# Reshaping a minibinder against a Zooshikellaceae tail fiber protein

The binder covers a pair of β-strands and neighbouring loops on a tail fiber domain-containing protein from Zooshikellaceae. This surface combines an exposed strand edge, a hydrophobic patch and polar, partly charged borders.

Target sequence: MTQIKYGRTTLKNLIATVILSSISTLSHAYSHESCKHLTGNEYSECRAKPNFMRFSDAELKTKATRIDNALEKISKLNGVSFEWKNTSAKKKDIGVIAQNVEEVFPELVHSLTVTDPNRVESTFKKVNYAGLVSVLIEAVKELKTENAKLRQQLGL

Starting binder, 91 residues: QKTYVDIEQDEDNPDNYEARVYLVDDDADDPYDDDNREQVKVFRIIKTKARIFAVNVDEDGKPSVGPLIKEMPNDGGEYGDALLAVLQYLQ

Computed backbone of the complex, before any changes:
């Protein structure tokens, strides 16, 4: 078929379809465009740019309360140095152990269950490190208050 | 929500795998029932002697010709090469 006969309405519908498909592709590409060709830490750092910030507006939240006993709770966590098991380079890192965080802040821990081709299930956990920042904010404020009380007791 | 990943090996090409990523509500009775889960990503894992690649799939499930999702060495870790690719992608 060397040519297809199109009426004016048919051509207009074809153009609209291409435009809508392009808009969807652009929206998807925009969310991944500048980062999708990167790998590893470069990809992660690229995705952390301001264009990937999370919504935090008060209109999107309900029942917000301050974190109580933040200093006591954070003191149950352990910052660790470790090596990743599955790299030949013995890649070193610092962080927390997800199971330790889960015992104190289960709301900051997300589970991932992987079923391999042999039908073997393995469960791994991720930590919302940004959430720990909120706990540290309140913990530092509690430390400031305790320091002020101690200084008052010492006549400083 | 919990994340579930199913890795299937290609029967005709044993160095090829397909990973399907699902979201499942915490209170779901059966996380493997399609009514209880939402598929949010599909990608393929291709192993060579030296490298492991994670690649997007098109709407027909075939490897996309676009950029790679991820590339990593094939050094035979504790969790197997396909599992490593999934963990690195979802990290």
């Amino acid at each position: 078929m060397t040519q297809i006969k199109y009426g004016r309405t048919t051509l207009k519908n074809l153009i609209a379809t291409v435009i809508l498909s392009s808009i969807s592709t652009l929206s998807h590409a925009y969310s991944h465009e500048s980062c999708k060709h990167l790998t590893g830490n470069e990809y992660s750092e690229c995705r952390a740019k301001p264009n990937f910030m999370r919504f935090s507006d008060a209109e999107l939240k309900t029942k917000a309360t301050r974190i109580d006993n933040a200093l006591e709770k954070i003191s149950k966590l352990n910052g660790v140095s470790f090596e990743w098991k599955n790299t030949s380079a013995k890649k070193k890192d610092i962080g927390v152990i997800a199971q330790n965080v889960e015992e104190v802040f289960p709301e900051l821990v997300h589970s991932l269950t992987v079923t391999d081709p042999n039908r073997v299930e393995s469960t791994f956990k991720k930590v919302n490190y940004a959430g720990l920042v909120s706990v540290l904010i309140e913990a530092v404020k509690e430390l400031k208050t305790e320091n002020a009380k101690l200084r008052q007791q010492l006549g400083l | 929500q919990k994340t579930y990943v199913d890795i299937e090996q290609d029967e005709d090409n044993p160095d090829n795998y397909e990973a399907r990523v699902y979201l499942v509500d915490d209170d779901a009775d059966d996380p493997y029932d399609d009514d209880n889960r939402e598929q949010v990503k599909v990608f393929r894992i291709i192993k060579t002697k030296a490298r492991i690649f994670a690649v997007n799939v098109d709407e027909d499930g075939k490897p996309s010709v676009g950029p790679l999702i991820k590339e990593m060495p094939n050094d035979g870790g504790e969790y197997g090469d396909a599992l490593l690719a999934v963990l690195q992608y979802l990290q």

At the outset, the binder's first strand pairs with the target's backbone along Ser111 to Thr115, while leucines from its helix rest on target Leu112, Val114 and Phe124. All structures and effects here come from computation, with interface scoring standing in for experiment. Each trial makes replacements in the binder and is compared with the working design, the best so far.

## Trial 1: D6E

D6E is predicted to bind worse and is dropped. Aspartate and the longer glutamate both only graze target Thr115 from the first strand. The binder shifts, but the contacts offer no clear explanation.

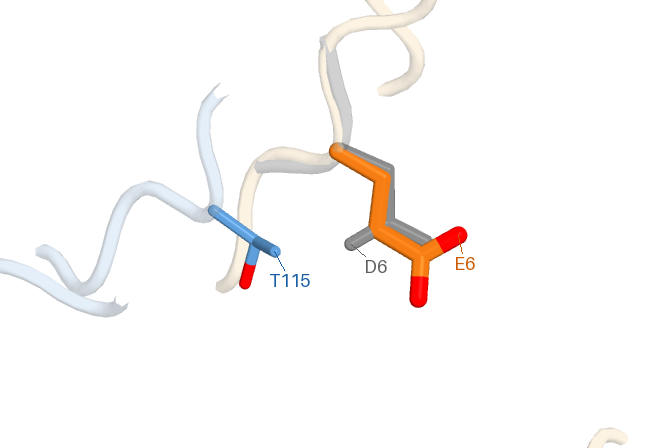
D6E beside target Thr115, with the old side chain gray, the new one orange and target residues blue. Only one of the repeated predictions is pictured each time, with dashes for its possible hydrogen bonds; the text follows the consensus of the predictions, so the two can differ.

## Trial 2: I46T

With I46T, predicted affinity rises, giving a new working design. Neither residue at this third-strand position holds a steady target contact, so the benefit is presumably indirect. As the binder resettles, its Tyr79 meets target Asp116 and its Asp81 hydrogen-bonds to target Ser88. Binder Thr3 gives up bonds to target His110 and Ser111, and binder Ile7 leaves target Pro117.

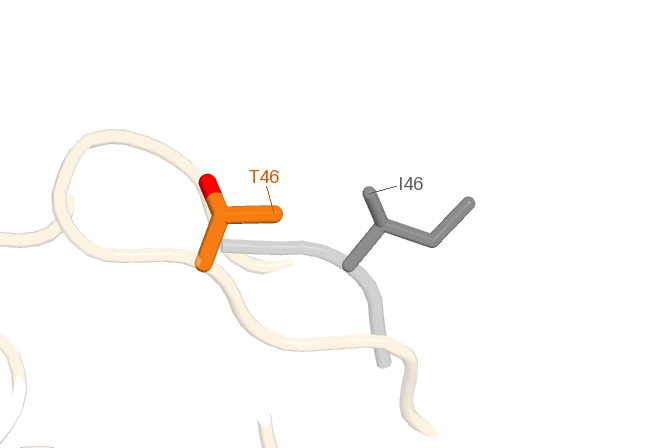
I46T, with no target residue near enough to draw.

## Trial 3: Y4R and D6E

Y4R with D6E is superior by the score, and both are carried forward. Binder Arg4 lies against target Thr113, as tyrosine did, and adds a salt bridge to target Glu121. Glu6 still just brushes target Thr115. Since D6E alone fared worse earlier, the new charge pair is the likelier source of the gain, although Y4R is not tested alone.

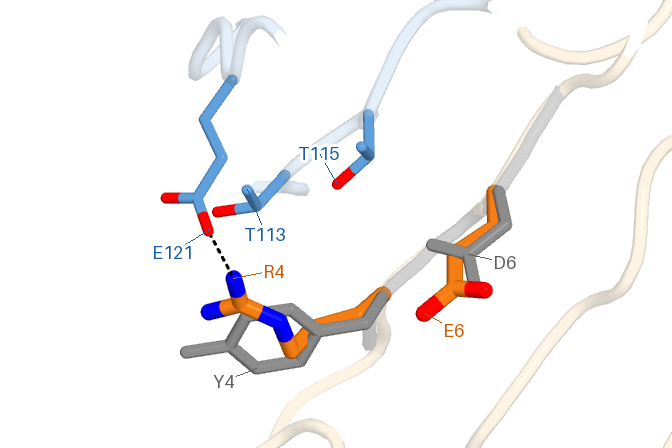
Y4R and D6E with target Thr113, Thr115 and Glu121.

## Trial 4: D35A and Y79H

The predicted effect of D35A with Y79H is strongly negative, so neither stays. Loop position 35 has no steady target contact either way. Binder Tyr79 rests on target Asp116 and Pro117, whereas the smaller histidine finds no lasting partner. The binder moves, and its Asp81 releases target Ser88. Losing these contacts plausibly hurts, but D35A may contribute.

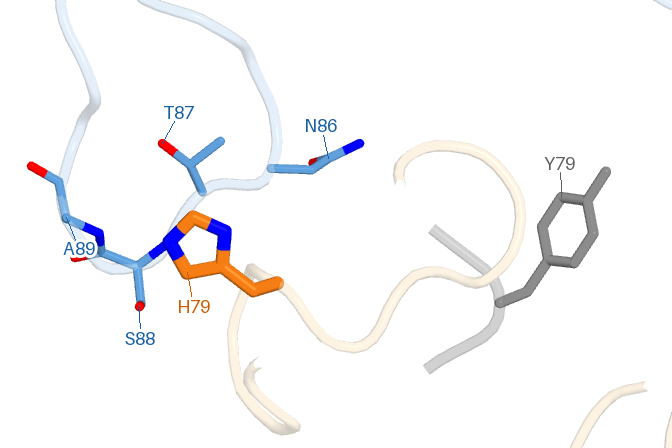
Y79H with target Asn86, Thr87, Ser88 and Ala89.

## Trial 5: K41F

K41F leaves predicted affinity about level and is not adopted. In the binder's third strand, lysine has no steady partner, while phenylalanine reaches target Arg47 in a shifted pose. This contact outside the main site brings no evident benefit.

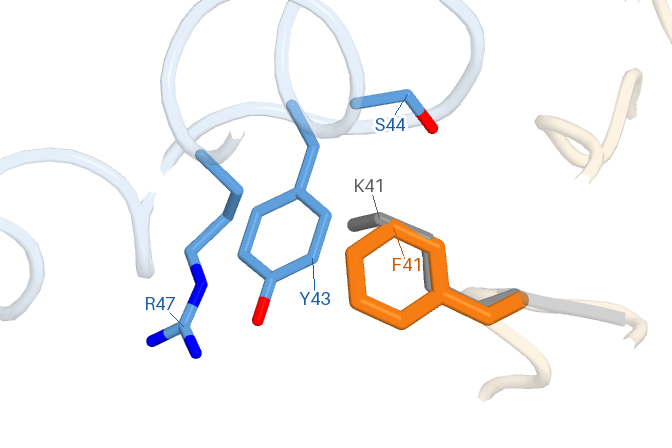
K41F near target Tyr43, Ser44 and Arg47.

## Trial 6: Y32W

Y32W scores much like the working design, which keeps its tyrosine. From a binder loop, Tyr32 hydrogen-bonds to target Thr115 and Glu121. Tryptophan lies against both but bonds only to Glu121, apparently an even trade.

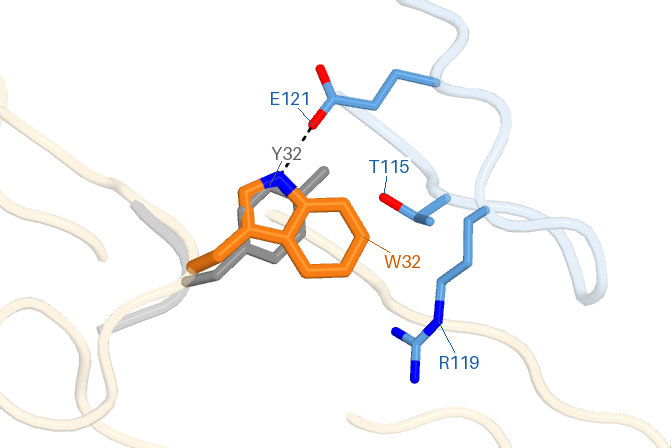
Y32W with target Thr115, Arg119 and Glu121.

## Trial 7: V5T and E6Q

V5T with E6Q is predicted to bind far worse and is discarded. Binder Val5 nestles against target Leu112 and Val114. Threonine preserves the backbone bonds to target Thr113 and Thr115 but loses that packing, probably because a hydroxyl suits the greasy patch less than a methyl does. Gln6, like glutamate, hardly reaches target Thr115; its share of the loss is unresolved.

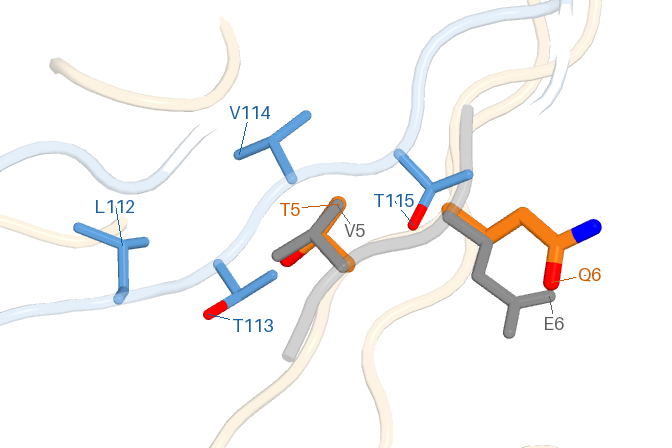
V5T and E6Q along target Leu112, Thr113, Val114 and Thr115.

## Trial 8: Y17I and D26E

Predicted affinity falls sharply with Y17I and D26E, and both are rejected. Binder Tyr17, in the second strand, skims target Pro117, while isoleucine has no stable contact. Neither does loop position 26, before or after. The binder shifts and its Leu90 loses a backbone hydrogen bond to target Lys126, but these modest changes hardly explain so large a drop.

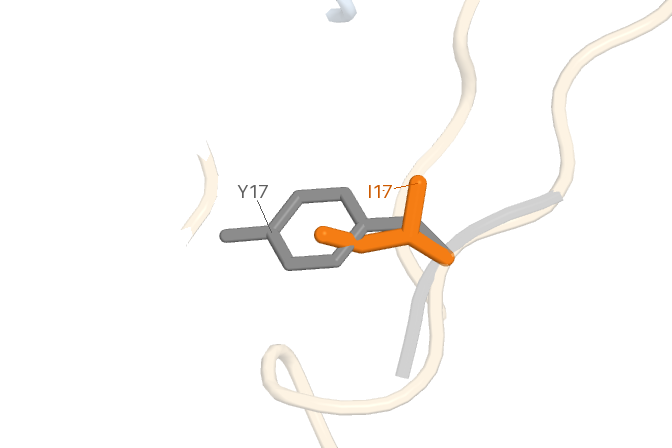
Y17I, with no target residue within drawing range.

## Trial 9: G76L

G76L is inferior by the score, so glycine stays. In this binder loop, glycine scarcely meets target Ser88, whereas leucine presses against both Thr87 and Ser88. Binder Asp75 gains a hydrogen bond to Ser88, but Asp81 loses its own. The added bulk may displace a more favorable polar arrangement.

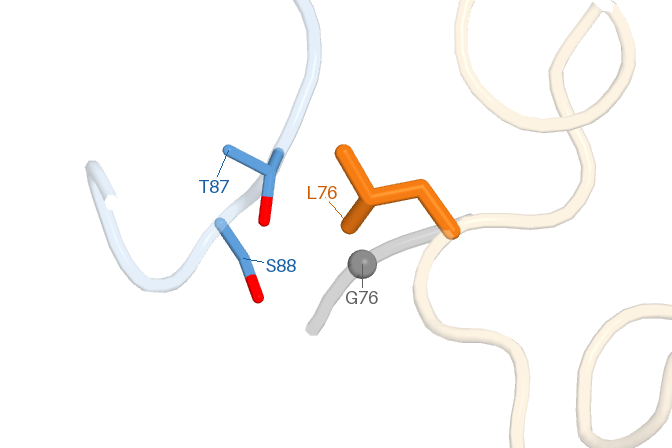
G76L against target Thr87 and Ser88.

## Trial 10: V5M and Q88K

V5M with Q88K has a large negative predicted effect and is set aside. Methionine retains valine's packing partners and backbone bonds. On the binder's helix, Gln88 only grazes target Trp84; lysine lies against it but brings positive charge close to target Lys91. Binder Asp81 also loses target Ser88, and binder Leu90 leaves target Leu112. Repulsion, crowding by methionine or both could be responsible.

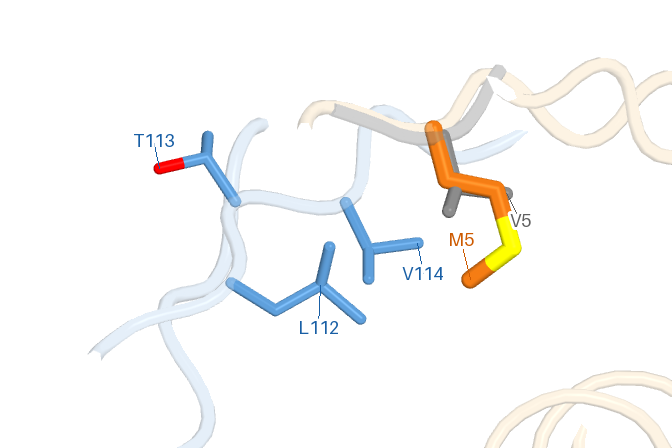
V5M with target Leu112, Thr113 and Val114.

## Trial 11: I7L

For I7L, predicted affinity falls, and isoleucine is retained. Both residues make the first strand's backbone bond to target Thr115, but only isoleucine fits against target Val114. As the two are isomers, the position of the branch seems to matter.

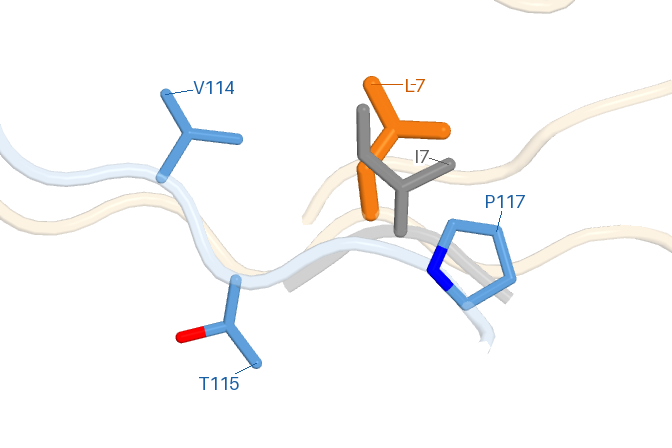
I7L beside target Val114, Thr115 and Pro117.

## Trial 12: V5A

V5A is predicted to bind worse and is not kept. Alanine maintains the strand pairing and touches target Val114, but no longer reaches target Leu112. This single replacement suggests that valine's branches supply useful hydrophobic coverage.

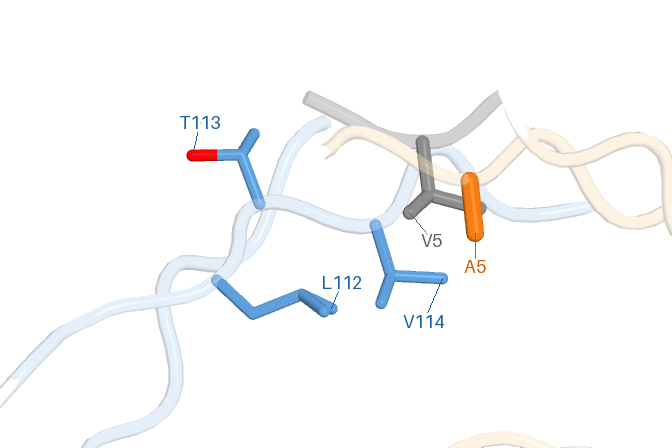
V5A facing target Leu112, Thr113 and Val114.

## Trial 13: R4K

R4K is inferior by the score, leaving arginine in place. Lysine keeps the salt bridge to target Glu121 but loses contact with target Thr113, and binder Tyr32 loses its bond to target Thr115. Charge alone appears insufficient: arginine, with its broad guanidinium group, provides packing too.

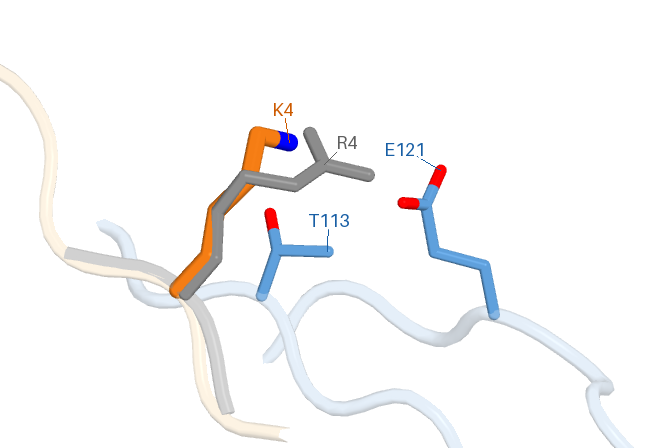
R4K with target Thr113 and Glu121.

## Trial 14: P67V and L83F

P67V with L83F lowers predicted affinity greatly, and both are dropped. Position 67, in the fifth strand, makes no steady target contact either way. On the helix, Phe83 meets target Val114 and Phe124 as leucine did, but binder Leu87 loses Phe124 and binder Leu90 loses its bond to target Lys126. The larger ring may push the helix away, though removing proline could also alter the fold.

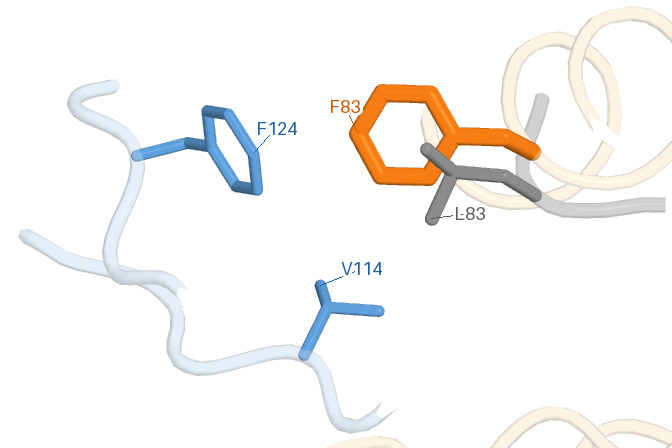
L83F against target Val114 and Phe124.

## Trial 15: E78S

The predicted effect of E78S is positive, and it joins the working design. Glutamate in this binder loop brushes target Ser88, while serine lightly touches both Asn86 and Ser88. A small, neutral residue may be easier to accommodate here, but the contacts change too little to establish why.

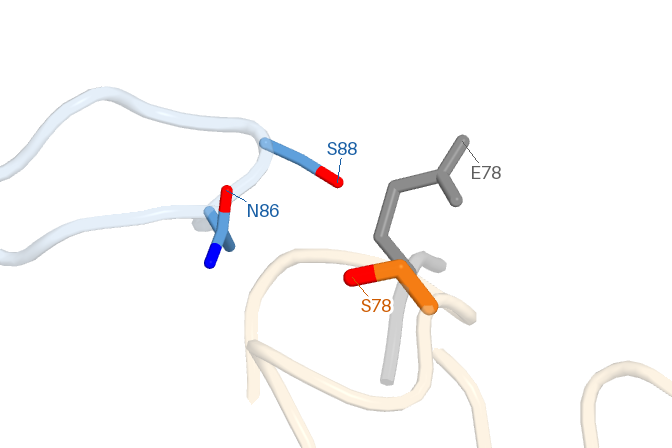
E78S near target Asn86 and Ser88.

## Trial 16: Y32N

Y32N makes little predicted difference, so tyrosine remains. Asparagine keeps the hydrogen bond to target Glu121 and loses the one to target Thr115. Taken with Y32W, this suggests that side-chain size matters little here; all three residues can donate a hydrogen bond to Glu121.

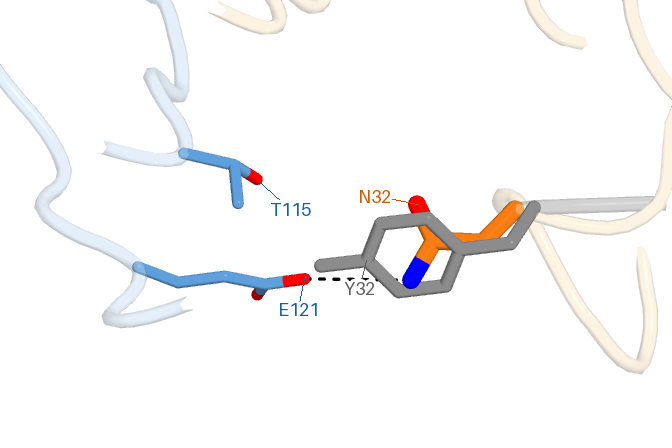
Y32N with target Thr115 and Glu121.

## Trial 17: L87A and Q91S

L87A with Q91S is predicted to bind worse, and neither is kept. Binder Leu87 leans on target Phe124 from the helix, a contact that alanine cannot sustain. At the binder's end, glutamine and serine both just skim target Lys126. Lost hydrophobic packing is the likelier cause, though the replacements are not separated.

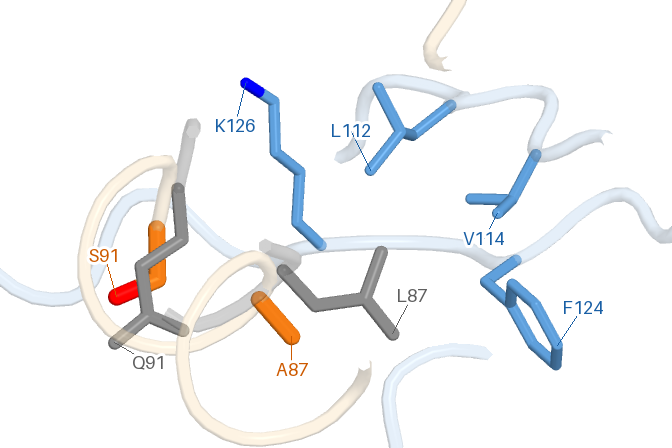
L87A and Q91S with target Leu112, Val114, Phe124 and Lys126.

## The resulting design

The best design overall comes from trial 15 and carries Y4R, D6E, I46T and E78S. It is predicted to bind far better than the start, with a confidently modelled interface.

Final sequence: QKTRVEIEQDEDNPDNYEARVYLVDDDADDPYDDDNREQVKVFRITKTKARIFAVNVDEDGKPSVGPLIKEMPNDGGSYGDALLAVLQYLQ

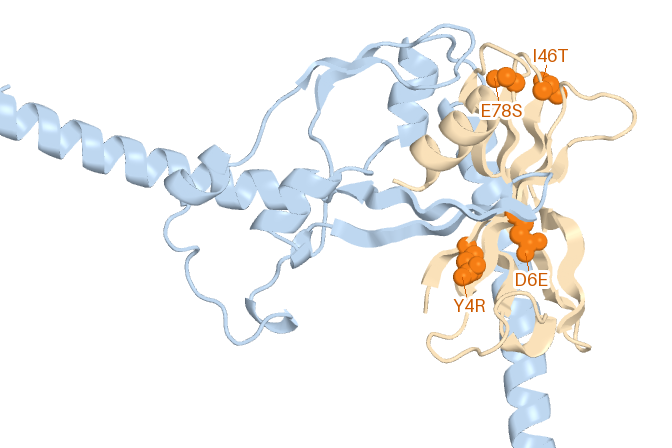
The final complex, with the target pale blue, the binder pale orange and side chains that differ from the start as orange spheres.

## What this target wants

The predictions favor a binder strand paired with the backbone of target Thr113 and Thr115, with β-branched hydrophobic residues, Val5 and Ile7, covering target Leu112 and Val114. Binder Leu83, Leu87 and Leu90 complete the packing over those residues and target Phe124.

Around this core, they favor arginine at binder position 4, reaching both target Thr113 and Glu121. The stronger models also place binder Tyr79 on target Asp116 and Pro117, bond binder Asp81 to target Ser88, and keep binder positions 76 and 78 small. Position 32 tolerates varied hydrogen-bond donors, and threonine at 46 seems to help indirectly.

The predictions disfavor shrinking Val5, rebranching Ile7 and adding bulk at 76. Paired replacements also caution, less conclusively, against a polar or longer residue at 5, a ring at 83, a small residue at 87 and positive charge near target Lys91.